# Fitting a nanobody to a bacterial DUF397 protein

A surface that mixes oily side chains, charges and exposed backbone poses an awkward chemical problem. A binder must cover the nonpolar parts while finding partners for any polar groups it takes out of water. The site considered here, on a bacterial DUF397 domain-containing protein, spreads this mixture across a helix, strands and loops. All structures and binding effects below are computed predictions, not measurements.

Target sequence: MDNHFGNGRPFSVNDRGQKVDDQGFATSSITFITNRRTCVSAKIGSDAVLIRNTEDPQEKTLSFSHEEWRAFIHGVKQNEFDLP

Starting nanobody: QVQLVESGGGSVQAGGSLRLSCAASGSTSSIRTFGWFRQAPGKEREGVAALITRGGSTYYADSVKGRFTVSLDNAKNTVYLQMNSLKPEDTALYYCAAEAIVKTSSGKRQLEEYWGQGTQVTVSA

Here is the predicted structure of the unmutated complex.
């Protein structure tokens, strides 16, 4: 295993078990069961949260405010985004 | 540094059950996650189930949820996949896999992947 995401960036594993690339984009700690090189990744910055698909070679990046991110996480914890 | 050996595959009629075993040997204390994967002819290999050794959390693909159960016997370093209510669509070569965390000389934590040779499961209509 070469410890690279599908977009070619190297990753290492942090103390929480997340794969984190060289720019600080982290995946969920449970990506083993799916495609281990492609995943949702997030970087929690001081001013915004950035989101990438780790497979995207163009590294298209979406940016959200902390307030927007908090609302999204609340919805996740309330099962509002669960698949049917 | 980790070896995985699967067993327990075979042929069964739809509705039947099988239990796969995966015996781990070598540097097994470094293993963070065990996983079961399968590959049917002409298809991509897909994840079926996983177990995180710390805490015992389990995860399943939607297609097997409620029918398959992954478990770990720490004393034997053996992970199991109990497969119930088998369907012809479950026919595949099943692989055991493990993710281990290893520190590099620079102190970074890296993943090492280990795979078994696979065991065939065939489910007849």
């Amino acid at each position: 295993m070469d410890n690279h995401f599908g977009n070619g960036r190297p990753f290492s594993v942090n103390d929480r078990g997340q794969k984190v690339d060289d720019q600080g984009f982290a995946t969920s700690s449970i990506t083993f069961i799916t495609n281990r090189r492609t995943c949702v990744s997030a970087k929690i910055g001081s001013d915004a949260v950035l989101i990438r698909n780790t497979e995207d070679p163009q590294e298209k990046t979406l940016s959200f405010s902390h307030e927007e991110w908090r609302a999204f996480i609340h919805g996740v914890k309330q099962n509002e985004f669960d698949l049917p | 540094q980790v070896q995985l050996v699967e067993s327990g595959g075979g042929s069964v009629q739809a509705g039947g059950s099988l239990r796969l075993s995966c015996a781990a040997s070598g540097s097994t204390s470094s293993i963070r996650t065990f996983g079961w994967f399968r590959q049917a002819p002409g298809k991509e290999r897909e994840g079926v189930a996983a177990l995180i050794t710390r805490g015992g959390s389990t995860y399943y693909a939607d297609s097997v949820k409620g029918r398959f159960t992954v478990s770990l016997d720490n004393a034997k370093n053996t992970v199991y996949l109990q497969m119930n209510s088998l369907k012809p669509e479950d026919t595949a070569l099943y692989y055991c896999a493990a993710e281990a965390i290893v520190k590099t000389s620079s102190g970074k934590r890296q993943l090492e992947e280990y795979w078994g040779q696979g065991t065939q499961v065939t489910v007849s209509a």

Residues are numbered sequentially along each chain, without an antibody numbering scheme. Every step makes its swaps in the template, the best nanobody so far.

## Step 1: Aspartate in place of Gly35

Gly35, in the nanobody's CDR1, only grazes target Phe32. Aspartate here is predicted to weaken binding, and the swap is dropped. The variant cannot be placed reliably on the target, but a charge beside an aromatic ring is plausibly costly to bury.

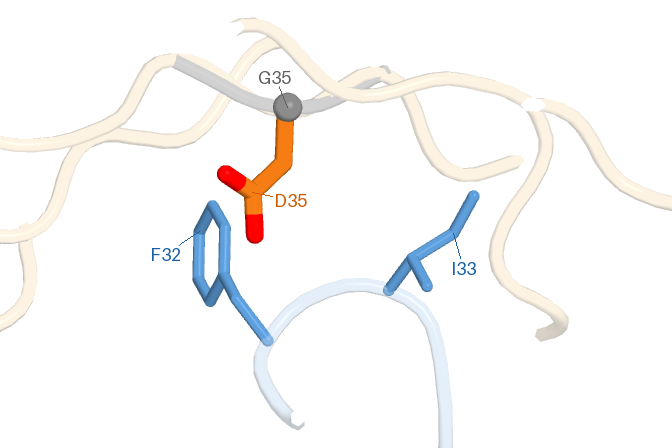
Aspartate in place of Gly35, overlaid on the template's pose near target Phe32 and Ile33, with the old residue gray, the new one orange and target residues blue. Here and below, any dashes link polar atoms that lie close in one sampled model; the text goes by what most predictions agree on, which may be fewer bonds.

## Step 2: Isoleucine in place of Thr33, leucine in place of Tyr59

Thr33 in CDR1 rests against target Phe32, and Tyr59 in CDR2 against target Ile30. With both swapped, predicted affinity falls and the template stands. No dependable pose emerges to explain the loss, and this step alone cannot separate the swaps.

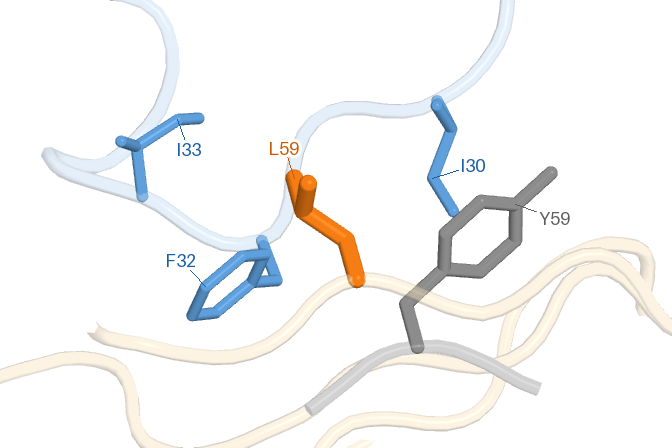
Leucine in place of Tyr59, with target Ile30, Phe32 and Ile33.

## Step 3: Valine in place of Phe34, arginine in place of Tyr59, aspartate in place of Gln110

The nanobody's Phe34 brushes target Phe32, its Tyr59 meets target Ile30, and its Gln110 lies against target Asn3. Computed binding goes down sharply, so none of the swaps is kept. The pose is uncertain. Charge beside the nonpolar helix could be responsible, as could a disturbed nanobody core.

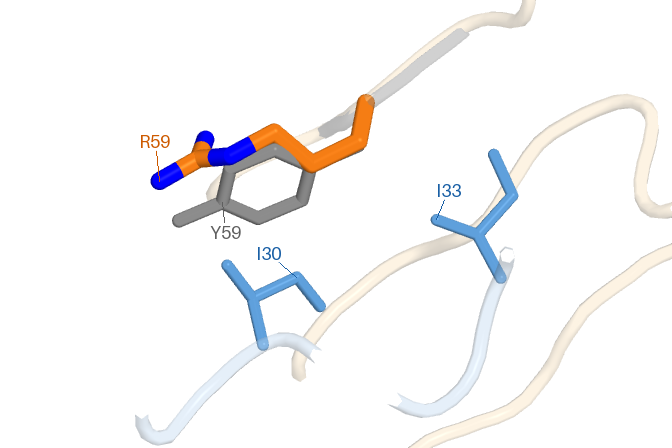
Arginine in place of Tyr59, overlaid on the template's pose near target Ile30 and Ile33.

## Step 4: Phenylalanine in place of Tyr59, asparagine in place of Arg109, tryptophan in place of Leu111

Tyr59 covers target Ile30. In CDR3, Arg109 pairs backbones with target Val13, hydrogen-bonds to the backbone of target Asn14 and forms a salt bridge with target Asp15. Leu111 nestles among target Met1, Phe11, Val13 and Lys19.

This variant comes out behind in the prediction and is set aside. Its placement is unresolved, though tryptophan may be too bulky and asparagine cannot form the salt bridge.

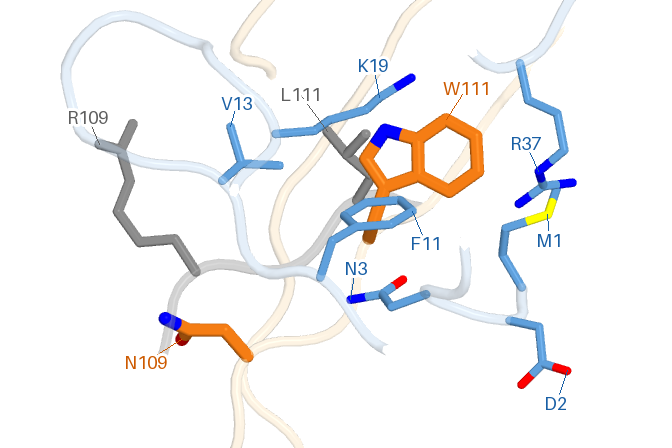
Tryptophan in place of Leu111 and asparagine in place of Arg109, with target residues including Met1, Phe11, Val13 and Lys19.

## Step 5: Methionine in place of Gly35, lysine in place of Ala50, methionine in place of Glu113

Gly35 lies at the edge of target Phe32, Ala50 touches target Ile33, and Glu113 contacts target Met1 while forming a salt bridge with target Arg36. Predicted affinity falls steeply, leaving the template unchanged. Without a trustworthy pose, crowding at the helix and loss of the charge pair remain only possible causes.

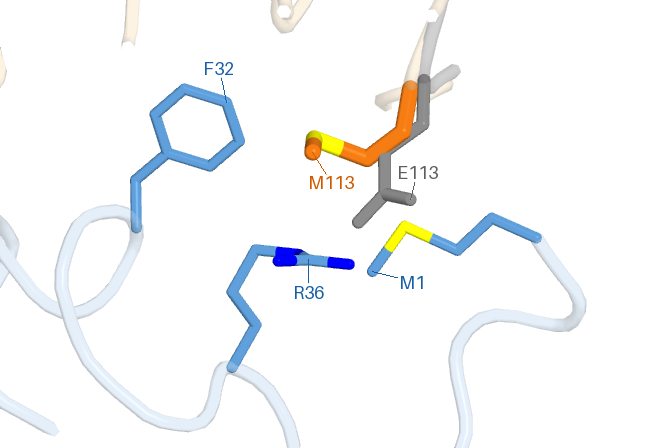
Methionine in place of Glu113, overlaid on the template's pose near target Met1, Phe32 and Arg36.

## Step 6: Phenylalanine in place of Tyr59

This swap removes the hydroxyl from the ring that meets target Ile30. Computed binding holds about level, and the template keeps tyrosine. Phenylalanine makes the same contact, suggesting that the hydroxyl is dispensable and that the loss in step 4 involves the CDR3 swaps.

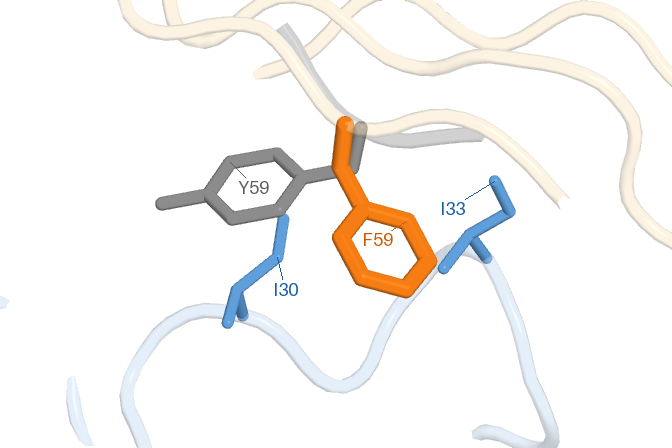
Phenylalanine in place of Tyr59, with target Ile30 and Ile33.

## Step 7: Glutamine in place of Glu113

Glu113 touches target Met1 and pairs with the positive charge of target Arg36. Glutamine is predicted to weaken binding and is not adopted. Its contacts cannot be assigned, but because it is similar in size and neutral, the missing negative charge is the likely cause.

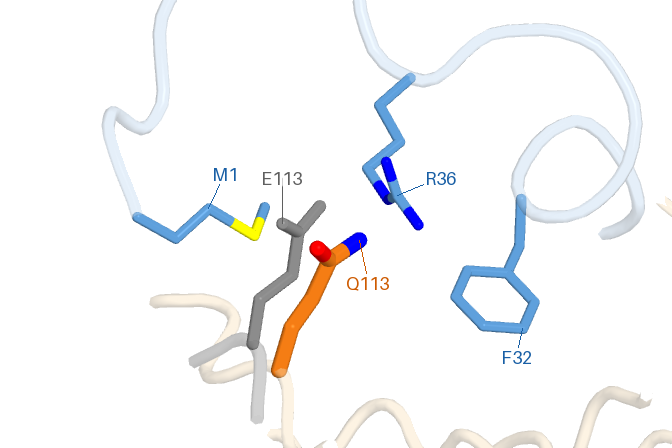
Glutamine in place of Glu113, with target Met1, Phe32 and Arg36.

## Step 8: Methionine in place of Arg32, isoleucine in place of Thr33, glutamate in place of Arg109

Arg32 lies on target Gly17 and hydrogen-bonds to the backbone of target Ser29. Thr33 meets target Phe32, while Arg109 runs along target Val13 to Asp15. Computed binding goes down, and the template stays. No clear pose results, although glutamate may be repelled by target Asp15.

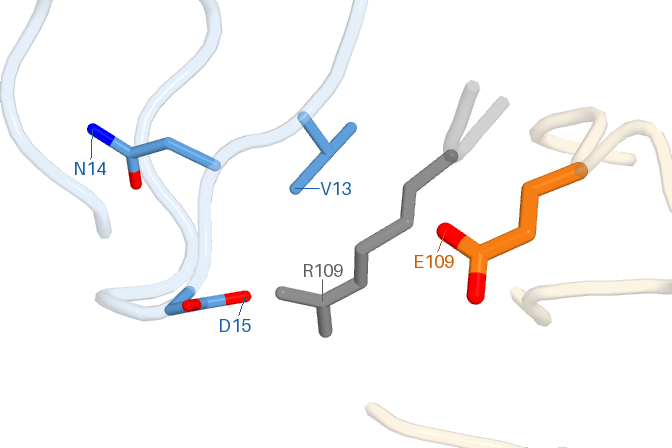
Glutamate in place of Arg109, overlaid on the template's pose near target Val13, Asn14 and Asp15.

## Step 9: Leucine in place of Tyr59

The aromatic ring against target Ile30 gives way to a branched aliphatic chain. Predicted affinity is essentially unchanged, so tyrosine remains. Leucine also reaches target Ile30, implying that nonpolar surface is enough here. Suspicion for step 2 therefore shifts to the isoleucine at nanobody position 33, alone or in combination.

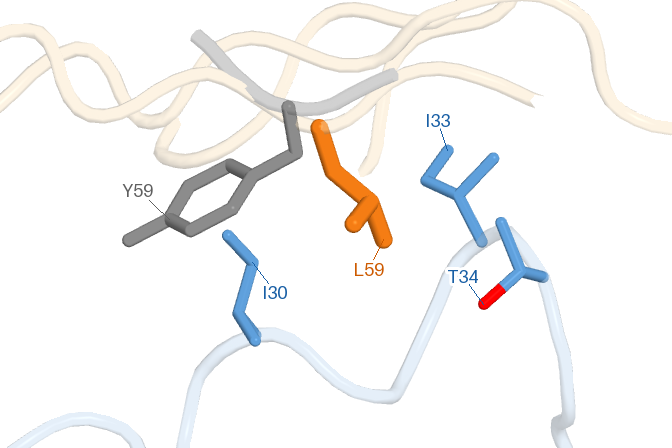
Leucine in place of Tyr59, with target Ile30, Ile33 and Thr34.

## Step 10: Alanine in place of Thr53, glycine in place of Gln110, valine in place of Leu111

Thr53 has no lasting contact with the target. Gln110 touches target Asn3, and Leu111 makes a backbone hydrogen bond to that residue while contacting target Met1, Phe11, Val13 and Lys19. Together the swaps are predicted to strengthen binding, and all three enter the template.

Val111 retains the hydrogen bond and the contacts with target Phe11 and Lys19, while the nanobody's Glu112 now meets target Met1. Gly110 skims target Asn3 and Val13, and Ala53 has no steady partner. Smaller residues may let CDR3 settle more comfortably, but no single swap can be credited.

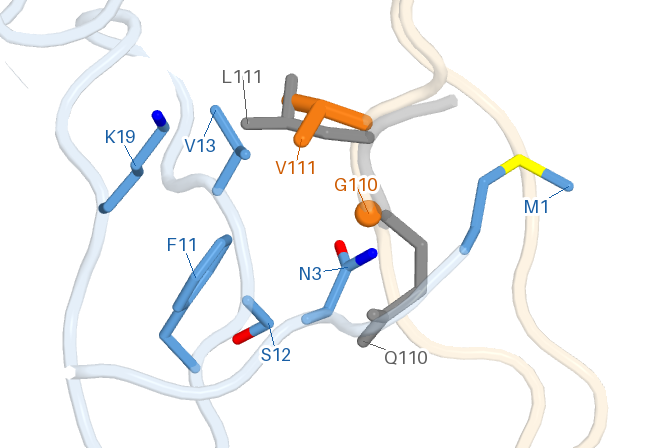
Valine in place of Leu111 and glycine in place of Gln110, with target residues including Met1, Asn3, Phe11 and Lys19.

## Step 11: Tyrosine in place of Arg54, lysine in place of Ile101

In the new template, Arg54 just reaches target Asp15 and Ile101 leans on target Val13. The pair comes out behind in the prediction and is discarded.

Neither new residue holds a contact. Arg109 also loses a hydrogen bond to the backbone of target Val13, and Val111 parts from target Lys19. Lysine probably suits the nonpolar valine poorly, though tyrosine may contribute to the loss.

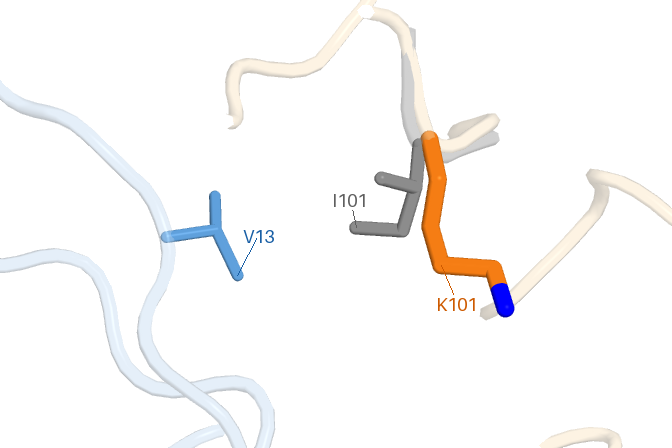
Lysine in place of Ile101, with target Val13.

## Step 12: Threonine in place of Ala53

Ala53, which has no steady partner on the target, reverts to the starting residue. Computed binding scarcely moves, and the template keeps alanine. Threonine finds no partner either, so the gain in step 10 probably comes from one or both CDR3 swaps.

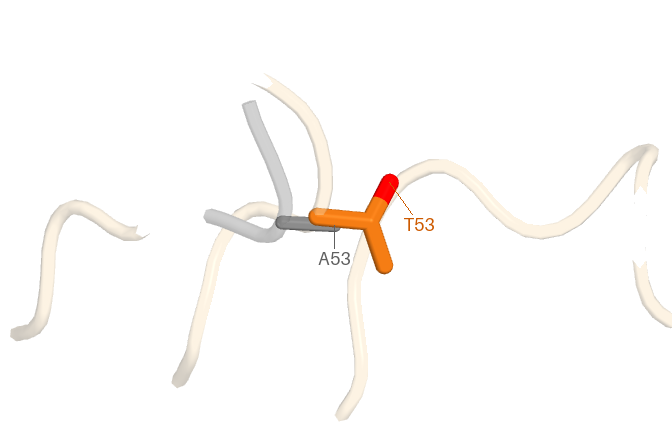
Threonine in place of Ala53, with no target residue close enough to be drawn.

## Step 13: Aspartate in place of Glu113

In the current template, Glu113 rests on target Phe32 and no longer makes its original salt bridge. Predicted affinity rises when the side chain is shortened, and aspartate is carried forward.

Asp113 contacts target Met1 and Phe32 and restores the bridge to target Arg36, although the nanobody's Arg32 loses a hydrogen bond to the backbone of target Gly17. Read with step 7, this suggests that both the charge and its placement matter.

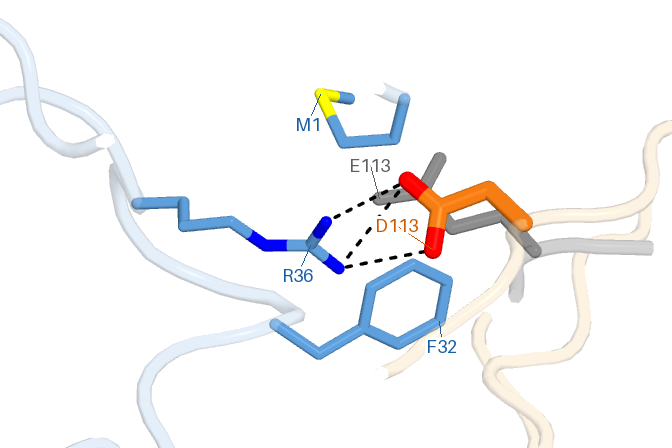
Aspartate in place of Glu113, with target Met1, Phe32 and Arg36.

## Step 14: Asparagine in place of Arg32, valine in place of Thr33

Arg32 touches target Gly17 and hydrogen-bonds to the backbone of target Ser29, while Thr33 sits against target Phe32. Computed binding goes up by a large margin, making this variant the template.

Asn32 lies against target Gly17 and hydrogen-bonds to its backbone, and Val33 keeps the contact with target Phe32. Elsewhere, Ile52 reaches target Ser29, Arg54 hydrogen-bonds to the backbone of target Asp15, and Glu99 presses against target Lys19. Packing is lost between Lys108 and target Ser12, and between Arg109 and target Val13.

Valine trades threonine's hydroxyl for a methyl group, which may suit the aromatic ring without the extra bulk of the isoleucine tried earlier. Its share of the gain cannot be separated from asparagine's.

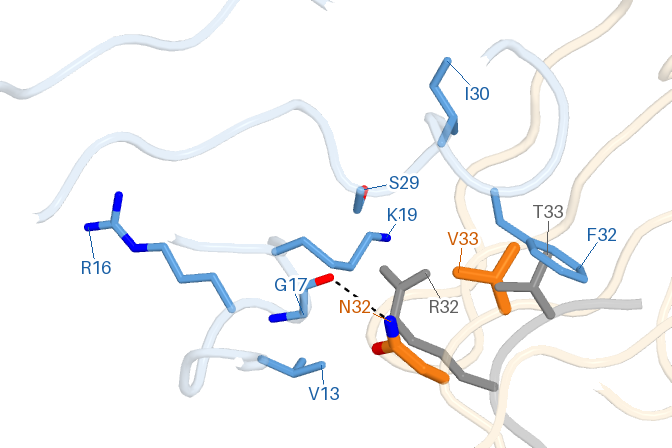
Asparagine in place of Arg32 and valine in place of Thr33, with target residues including Gly17, Ser29 and Phe32.

## Step 15: Leucine in place of Ala50, tyrosine in place of Val111

Ala50 meets target Ile33, while Val111 contacts target Phe11 and makes a backbone hydrogen bond to target Asn3. Enlarging both is predicted to weaken binding greatly, and neither swap is kept. The variant has no reliable pose, but crowding would fit steps 4 and 5, which also enlarge these positions alongside other swaps.

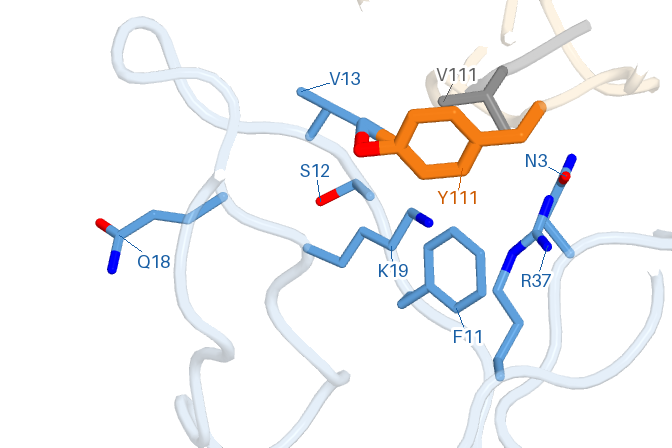
Tyrosine in place of Val111, with target residues including Asn3, Phe11, Val13 and Lys19.

## Step 16: Leucine in place of Gly35, lysine in place of Arg54

Gly35 makes glancing contact with target Phe32 and Ile33, and Arg54 hydrogen-bonds to the backbone of target Asp15. The variant comes out far behind in the prediction, so the template stands.

Leu35 presses against both helix residues, but the nanobody shifts. Asn32 leaves target Gly17, Val33 leaves target Phe32, and Lys54 holds no contact, although Arg109 regains its packing with target Val13. Leucine may act as a wedge, with the lost arginine hydrogen bond adding to the cost.

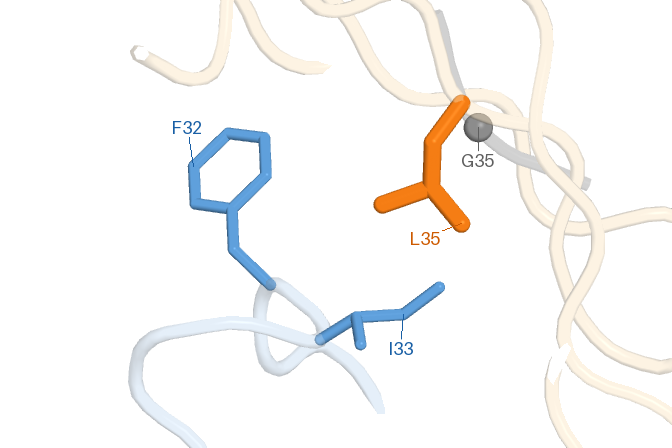
Leucine in place of Gly35, with target Phe32 and Ile33.

## The resulting design and what the site asks for

The best design is the template from step 14, which comes out far ahead of the start in the prediction and has a confidently modelled interface. It carries Asn32, Val33, Ala53, Gly110, Val111 and Asp113.

Final nanobody: QVQLVESGGGSVQAGGSLRLSCAASGSTSSINVFGWFRQAPGKEREGVAALIARGGSTYYADSVKGRFTVSLDNAKNTVYLQMNSLKPEDTALYYCAAEAIVKTSSGKRGVEDYWGQGTQVTVSA

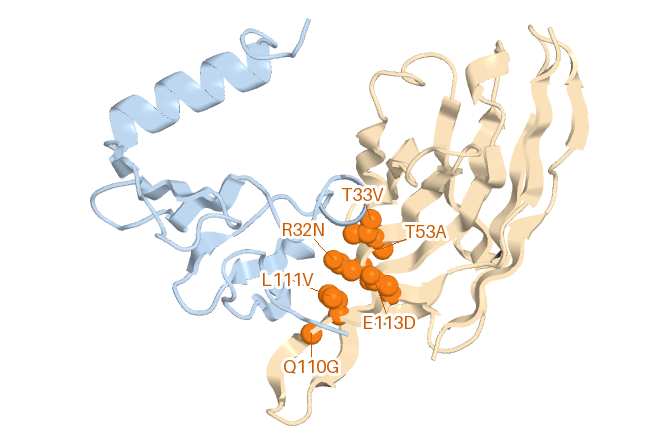
The final complex, with the target pale blue, the nanobody pale orange and side chains that differ from the start as orange spheres.

The predictions favor a close, largely nonpolar cover for target Ile30, Phe32 and Ile33, supplied by the nanobody's Val33, Phe37, Ala50, Ile52, Tyr59 and Ala97. Position 59 also tolerates phenylalanine or leucine in the starting design. Along the strand, they favor Ile101 against target Val13 and a compact Val111, next to Gly110, against target Phe11.

Around these patches, the favored design matches polar partners. Asn32, Arg54 and Arg109 hydrogen-bond to the target's backbone, Glu99 pairs with target Lys19 and Arg36, and a short acid at position 113 also meets target Arg36.

The predictions argue most directly against neutralizing position 113 or putting aspartate at position 35, where no variant tried matches glycine. On the less certain evidence of combined swaps, they also discourage bulk at positions 50 and 111, isoleucine at 33, positive charge at 59 and 101, and giving up Arg54 or Arg109.